# Shaping a Minibinder Against a Polaromonas DUF1488 Protein

The starting design is a 72-residue minibinder that lays two helices against a largely helical surface of its target, a DUF1488 family protein from an unclassified Polaromonas.

Target sequence: MAATPTYTVNMVDANSLSADARAAAELRFRMALEFALGDPEYVLPSLQAYMLAQTLQEDLPLEGASEAEEQVIALWQHAETDAILAAMRPLGDNQDNARFEIVPL

Starting binder sequence: SSRAERILENAVAYLERFIEEHRDELIAALNGDEEAAEKIFRYIKDFLEVVIELVSSALEDEENGLFADDLQ

Predicted structure:
């Protein structure tokens, strides 16, 4: 048996959503993220690589980002954007403050 | 397209993990448990909608050239 998934997704600031609607949005977010990135074991390492690449760009702005760092940032941003859209599409405009947190287990 | 193909491969792998993790609930649904059947149906509906959305997006991006060069 493969290693278990190491993260959860929590939708926060989701005004007025039932528990079922929130769980469904969280599931769609996870599905889309994993479809873009692959095995659930890759989710946290990909997020960590993105955060590191962003931090290096902020700390060393005059050196510019390497091509590899730009690719990591673009990949994560694209995957996260798709995941947000997949999760939010059925919900309409009522959840402007809602966000998704990716939490290590 | 290679991105659409990867999305489909990852979606199949996701579904395989779901089946392994929820085998008892799937069996209950097949045996007529209405609550289990409703949960499985909602899961499958969400799964298919996300697959269609992401695959369609990947195919449109590839046709228009968007992201194809950035994701080599």
């Amino acid at each position: 048996m493969a290693a278990t998934p190491t993260y959860t997704v929590n939708m926060v600031d989701a005004n007025s959503l039932s528990a079922d609607a929130r769980a469904a949005a969280e599931l769609r977010f996870r599905m889309a993220l994993e479809f873009a990135l692959g095995d659930p074991e890759y989710v946290l390492p990909s997020l960590q690589a993105y955060m590191l690449a962003q931090t290096l760009q902020e700390d060393l702005p005059l050196e510019g980002a390497s091509e590899a760092e730009e690719q990591v940032i673009a990949l994560w941003q694209h995957a996260e954007t798709d995941a947000i859209l997949a999760a939010m599409r059925p919900l309409g405009d009522n959840q402007d403050n809602a966000r998704f947190e990716i939490v290590p287990l | 397209s290679s991105r659409a193909e990867r999305i489909l491969e990852n979606a199949v792998a996701y579904l395989e993990r779901f089946i392994e993790e929820h085998r008892d609930e799937l069996i209950a649904a097949l045996n007529g448990d209405e609550e289990a059947a409703e949960k499985i149906f909602r899961y499958i509906k969400d799964f298919l909608e996300v697959v269609i959305e992401l695959v369609s997006s990947a195919l449109e991006d590839e046709e228009n050239g968007l992201f194809a060069d950035d994701l080599q």

Binder residues A11, Y14, F47, V50, V51 and L54 gather around the target's F35, and several also touch its M31. Around this nonpolar patch, the binder's R3, R17, D46 and E53 form salt bridges with the target's D82, E34, R28 and R89, respectively. All structures and effects described here come from computational prediction, and none is confirmed by experiment.

## 1. Variant S57R

Binder S57, on helix 2, makes no lasting contact with the target. Its mutation to arginine is favored by the calculation, and this variant becomes the current lead. R57 forms a salt bridge with target D82, so the gain probably comes from a long, positive side chain reaching a carboxylate that serine cannot.

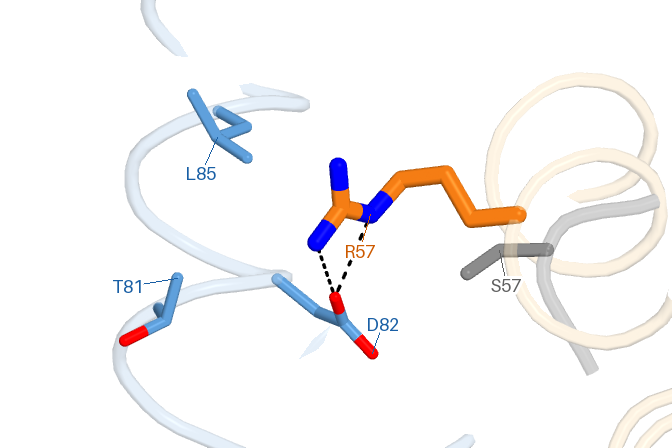
S57R beside target T81, D82 and L85, with the old side chain in gray, the new one in orange and target residues in blue. The close-ups each come from a single predicted structure, whose polar contacts are dashed; the text follows the consensus of the predictions, so the two can differ.

## 2. Variant V50A

V50A trims a helix 2 side chain nestled among target R28, M31, A32, F35 and A86. The predicted effect is strongly negative, and valine stays. No reliable binding arrangement emerges, so the new contacts are unknown, but losing two methyl groups plausibly leaves a cavity in the middle of the interface.

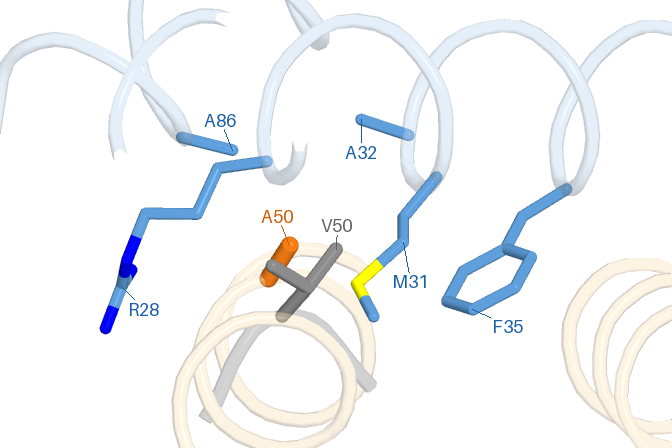
V50A, superimposed on the earlier design's pose, with target R28, M31, A32, F35 and A86.

## 3. Variant E20T

On helix 1, E20T replaces a glutamate that only grazes target A2. Predicted binding is essentially unchanged, and the mutation is not kept. T20 has no stable partner, which suggests a peripheral position. Elsewhere, binder F67 picks up contact with target H78, without evident benefit.

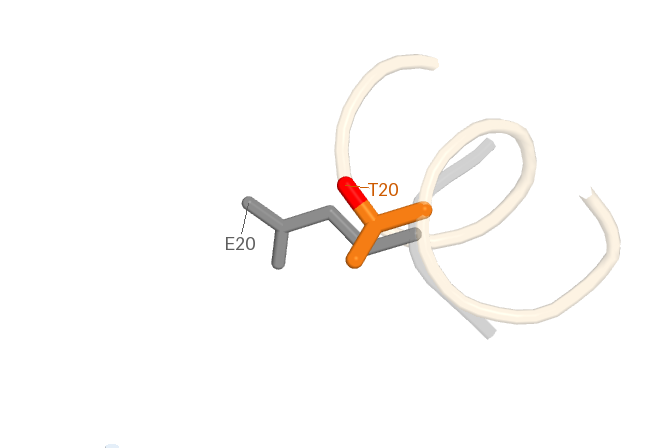
E20T, with no target residue near enough to be shown.

## 4. Variant F47V

The ring of binder F47, on helix 2, rests against target M31 and F35. Exchanging it for valine is predicted to destabilize the complex, so F47 remains. V47 touches the same residues, but a short, branched side chain probably fills the space beside them less completely.

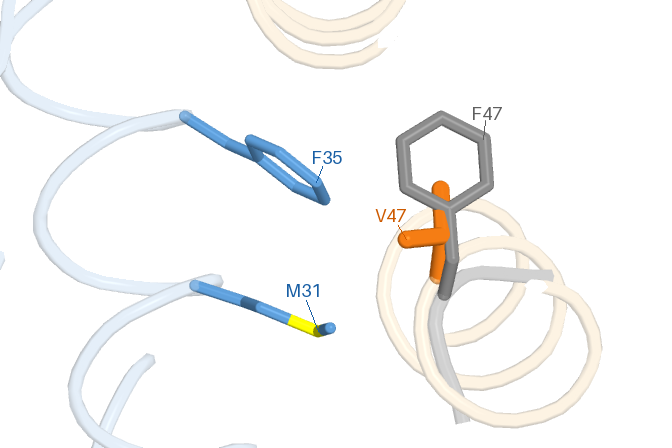
F47V next to target M31 and F35.

## 5. Variant R17L

R17L puts leucine in place of a helix 1 arginine that pairs with target E34 and leans on target P40. The calculation disfavors this mutation, and the current lead stands. L17 holds neither contact, presumably because it lacks both the charge for the salt bridge and the length to reach the proline.

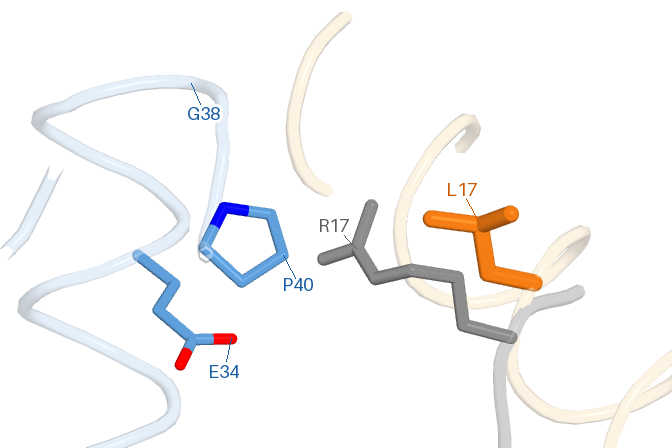
R17L with target E34, G38 and P40.

## 6. Variant A11V

A11V enlarges a small helix 1 residue that touches target F35. The predicted effect is neutral, and alanine is retained. V11 meets the same ring and finds no further partner, so there seems to be room for modest bulk but little reward for it.

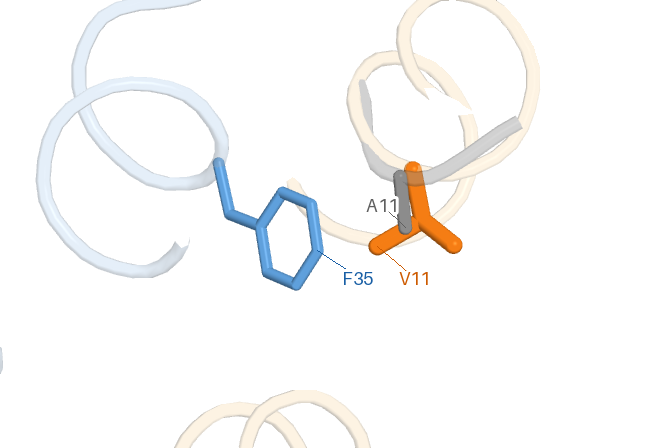
A11V alongside target F35.

## 7. Variant V50W

V50W introduces tryptophan where the binder's valine contacts target R28, M31, A32, F35 and A86. The mutation is predicted to diminish binding sharply and is discarded. The binder can no longer be placed with confidence. Taken with V50A, this suggests a closely fitted site that alanine underfills and tryptophan overcrowds.

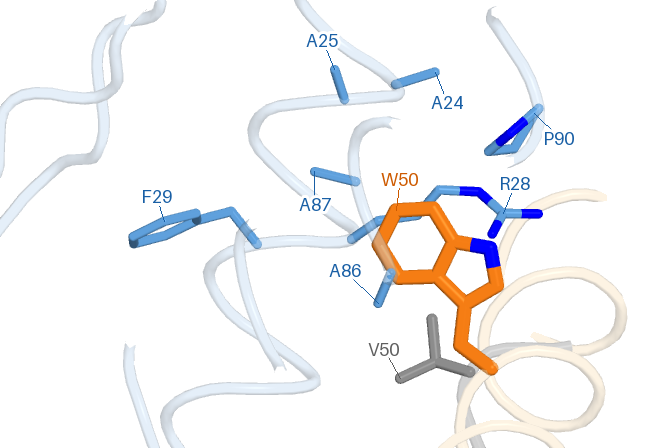
V50W, overlaid on the earlier design's pose, amid target residues including A25, R28, F29, A86 and P90.

## 8. Variant R3K

In the current lead, R3 on helix 1 only brushes target H78, and R3K preserves its positive charge. The calculation shows no real preference, so arginine stays. K3 makes a hydrogen bond to target H78 and a salt bridge with target D82. These added contacts do not explain the flat result, though polar pairs at an interface's edge often gain little over contact with water.

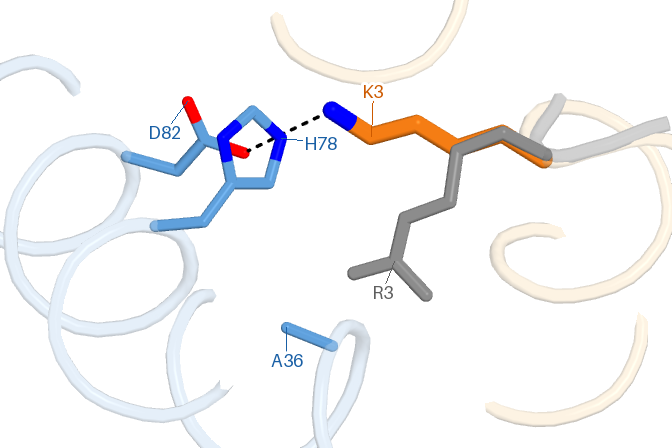
R3K near target A36, H78 and D82.

## 9. Variant D46T

Binder D46, on helix 2, lies against target R28 and M31 and forms a salt bridge with that arginine. Mutation to threonine leaves predicted stability about the same and is not adopted. T46 keeps the packing without the salt bridge, while binder V50 loses touch with target A86. The charge at position 46 appears dispensable.

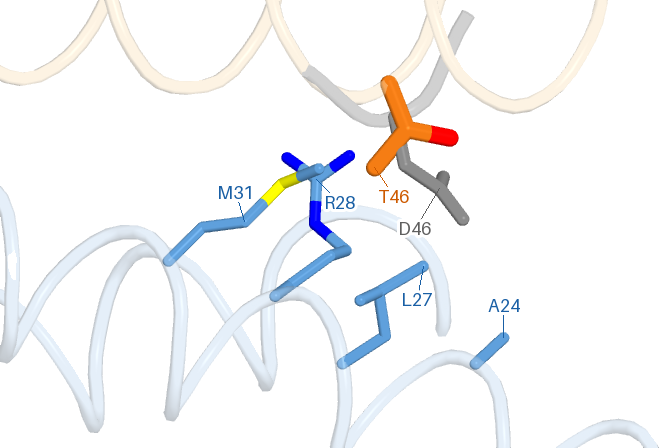
D46T with target A24, L27, R28 and M31.

## 10. Variant L54M

L54M alters a helix 2 residue that sits against target A32, F35 and D82. This mutation is predicted to boost binding, and it joins S57R in the current lead. M54 keeps those neighbors and also reaches target A36. Its longer, unbranched side chain likely follows the nonpolar surface more closely than leucine does.

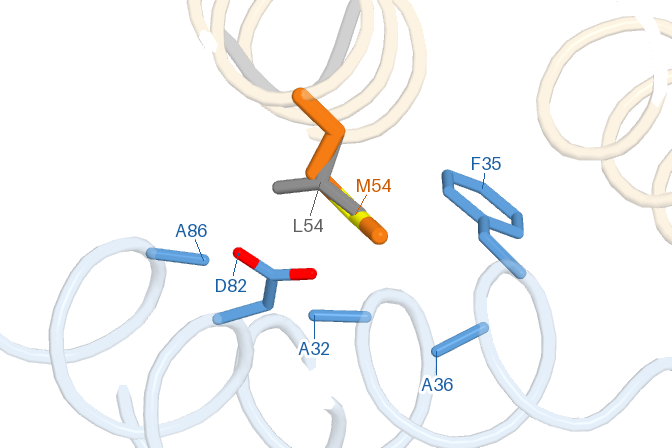
L54M among target A32, F35, A36, D82 and A86.

## 11. Variant V50A

V50A is now made with M54 one helical turn away, and the valine it replaces still touches target R28, M31, A32, F35 and A86. The variant is heavily disfavored by the calculation and is dropped. Again there is no dependable model of the complex, suggesting that the nearby methionine cannot make up for the lost packing.

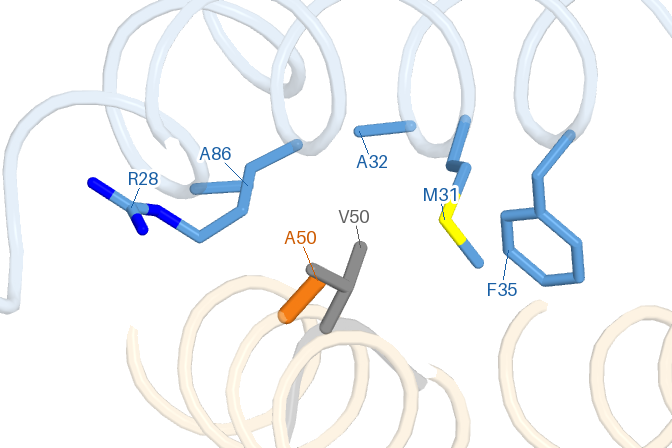
V50A with target R28, M31, A32, F35 and A86.

## 12. Variant N10V

Binder N10, on helix 1, hydrogen-bonds to the backbone of target F35 and nestles against target F35 and G38. Valine here is predicted to destabilize the complex greatly, so asparagine stays. V10 retains the packing, but its side chain cannot form the hydrogen bond, a likely cause of the penalty.

The changes also spread. Binder I7 gains contact with target F35, while binder R3, R17 and Y43 lose their respective interactions with target D82, P40 and M31.

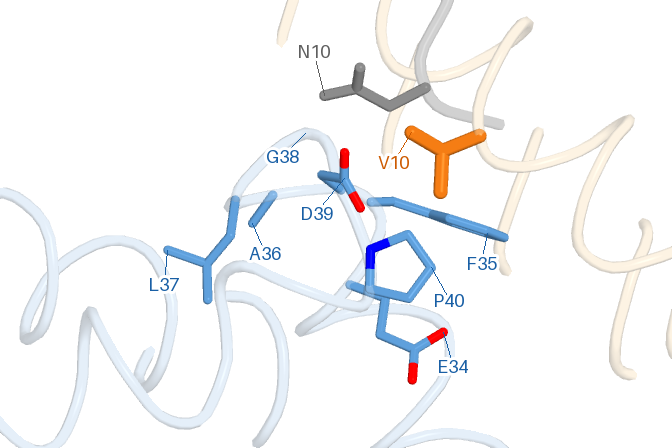
N10V beside the target segment from E34 to P40.

## 13. Variant E49D

E49D shortens a helix 2 side chain that forms a salt bridge with target R28. The calculation is indifferent, and the current lead keeps glutamate. D49 makes the same bridge, probably because the flexible arginine can meet a carboxylate at either length.

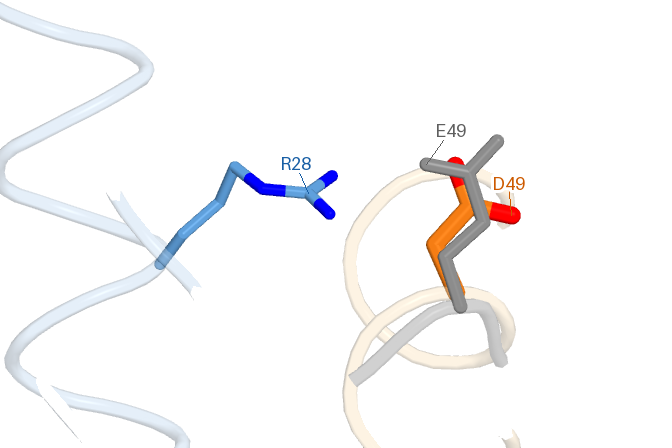
E49D and target R28.

## 14. Variant D46N

D46N swaps an amide for the binder carboxylate that pairs with target R28, on a side chain that also touches target M31. Little changes in predicted binding, and the mutation is set aside. N46 lies against R28 and hydrogen-bonds to it but no longer meets M31. A neutral residue again seems adequate.

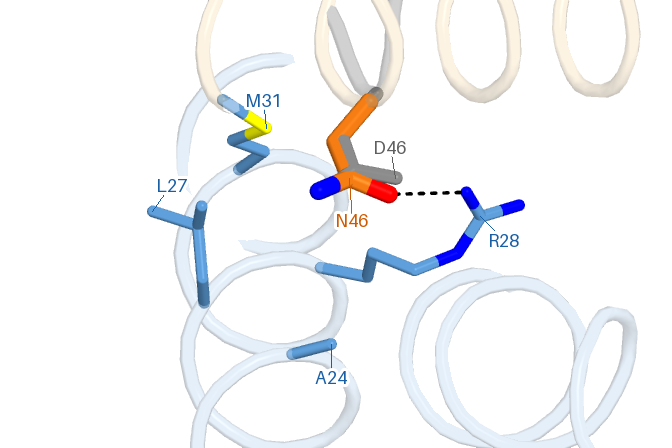
D46N near target A24, L27, R28 and M31.

## 15. Variant A68P

A68P places proline toward the end of helix 2, where alanine has no persistent target contact. The predicted effect is negligible, and A68 is kept. P68 likewise stays clear of the target. Proline tends to break helices, but any distortion this close to the binder's C-terminus may spare the interface.

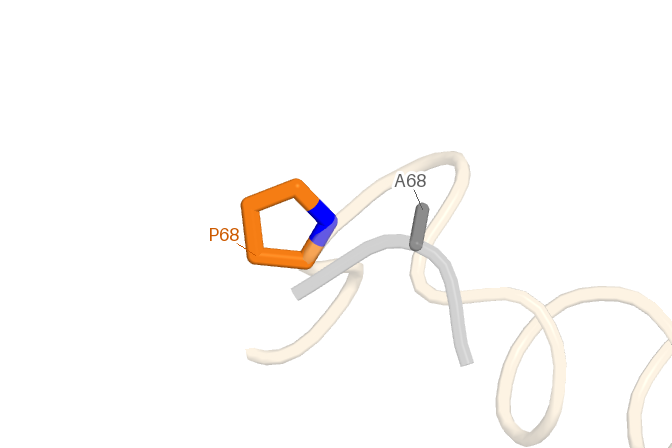
A68P, with the old binder superimposed on the new pose and no target residue close enough to draw.

## 16. Variant D46Q

D46Q lengthens and neutralizes the binder aspartate that contacts target M31 and pairs with target R28. The calculation rates it level with the current lead, which is unchanged. Q46 touches target L27, R28 and M31 and hydrogen-bonds to R28. Threonine, asparagine and glutamine may all be tolerated because binder E49 offers that arginine another acidic partner.

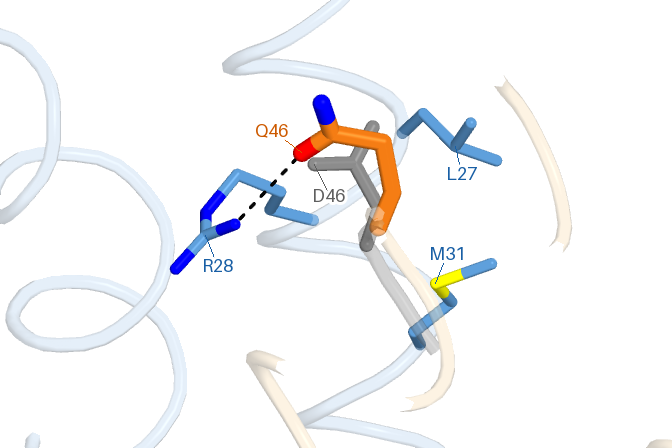
D46Q against target L27, R28 and M31.

## 17. Variant E21T

Binder E21, on helix 1, makes only glancing contact with target A2 and A3. Mutation to threonine is predicted neither to boost nor to diminish binding, and it is not carried forward. T21 just skims A2, so this contact with the target's N-terminal loop probably contributes little.

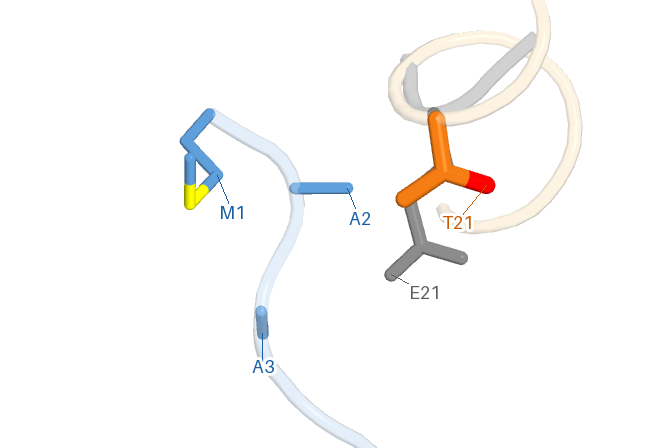
E21T near target M1, A2 and A3.

## 18. Variant F47M

F47M substitutes a flexible chain for the binder ring lying on target M31 and F35. The complex is predicted to be about as stable as before, and phenylalanine remains. M47 maintains both contacts. Since methionine is tolerated and valine is disfavored, nonpolar bulk and reach seem to matter more here than aromaticity.

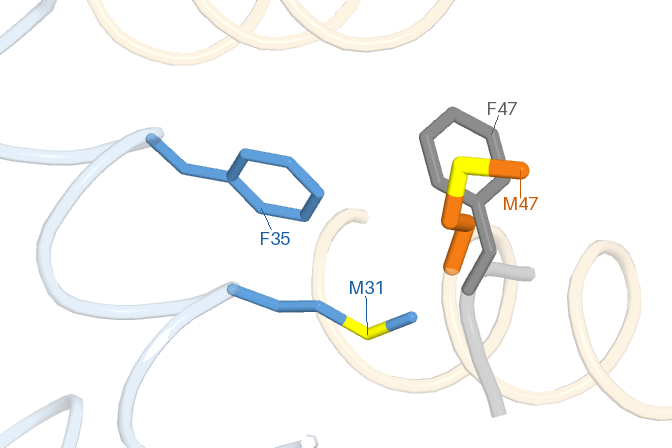
F47M beside target M31 and F35.

## 19. Variant N10Y

N10Y puts tyrosine in place of the binder asparagine that touches target F35 and G38 and hydrogen-bonds to the F35 backbone. The predicted effect is large and negative, and the current lead is retained. Y10 keeps only the G38 contact. Binder E53 gains contact with target A86, but binder D46 parts from target M31, and binder E49 loses its salt bridge with target R28. Valine and tyrosine differ widely in size yet both forfeit the backbone hydrogen bond, pointing to its loss as a shared cause.

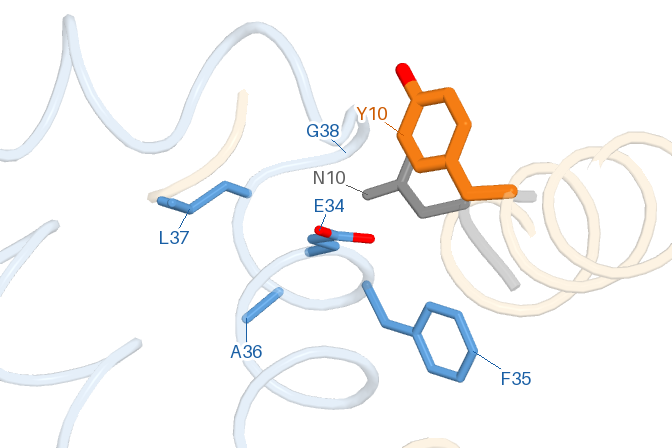
N10Y beside the target segment from E34 to G38.

## The resulting design

The best design overall carries S57R and L54M. The calculation favors it over the starting design, and its interface is predicted with confidence.

Final binder sequence: SSRAERILENAVAYLERFIEEHRDELIAALNGDEEAAEKIFRYIKDFLEVVIEMVSRALEDEENGLFADDLQ

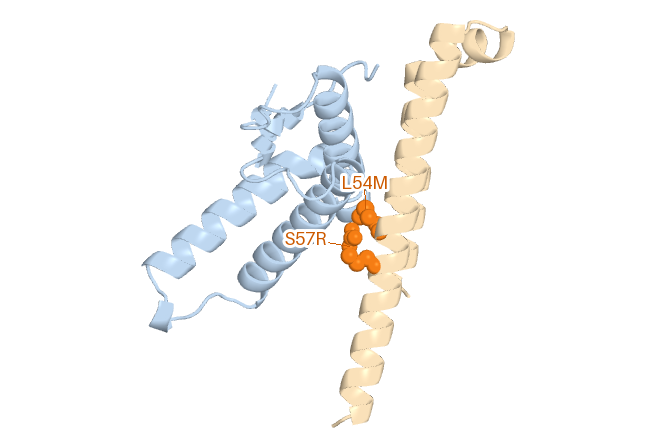
The whole final complex, with the target in pale blue, the binder in pale orange and the mutated side chains R57 and M54 as orange spheres.

## What this target wants from a binder

The predictions favor closely fitted nonpolar side chains over target M31, A32, F35 and A36. On the binder, that means valine at position 50, phenylalanine or methionine at 47, and methionine over leucine at 54. Binder Y14, Y43 and V51 also line this patch, though no mutation tests them. Among polar contacts, the predictions favor binder N10 for its hydrogen bond to the target backbone, and arginines at 17 and 57 facing target E34 and D82.

The changes to avoid, by these calculations, are chiefly shrinking or greatly enlarging binder V50 and giving up the N10 hydrogen bond, followed by a short side chain at 47 or loss of the R17 salt bridge. Binder positions 3, 11, 20, 21, 46, 49 and 68 accept the mutations tried with little predicted gain or loss.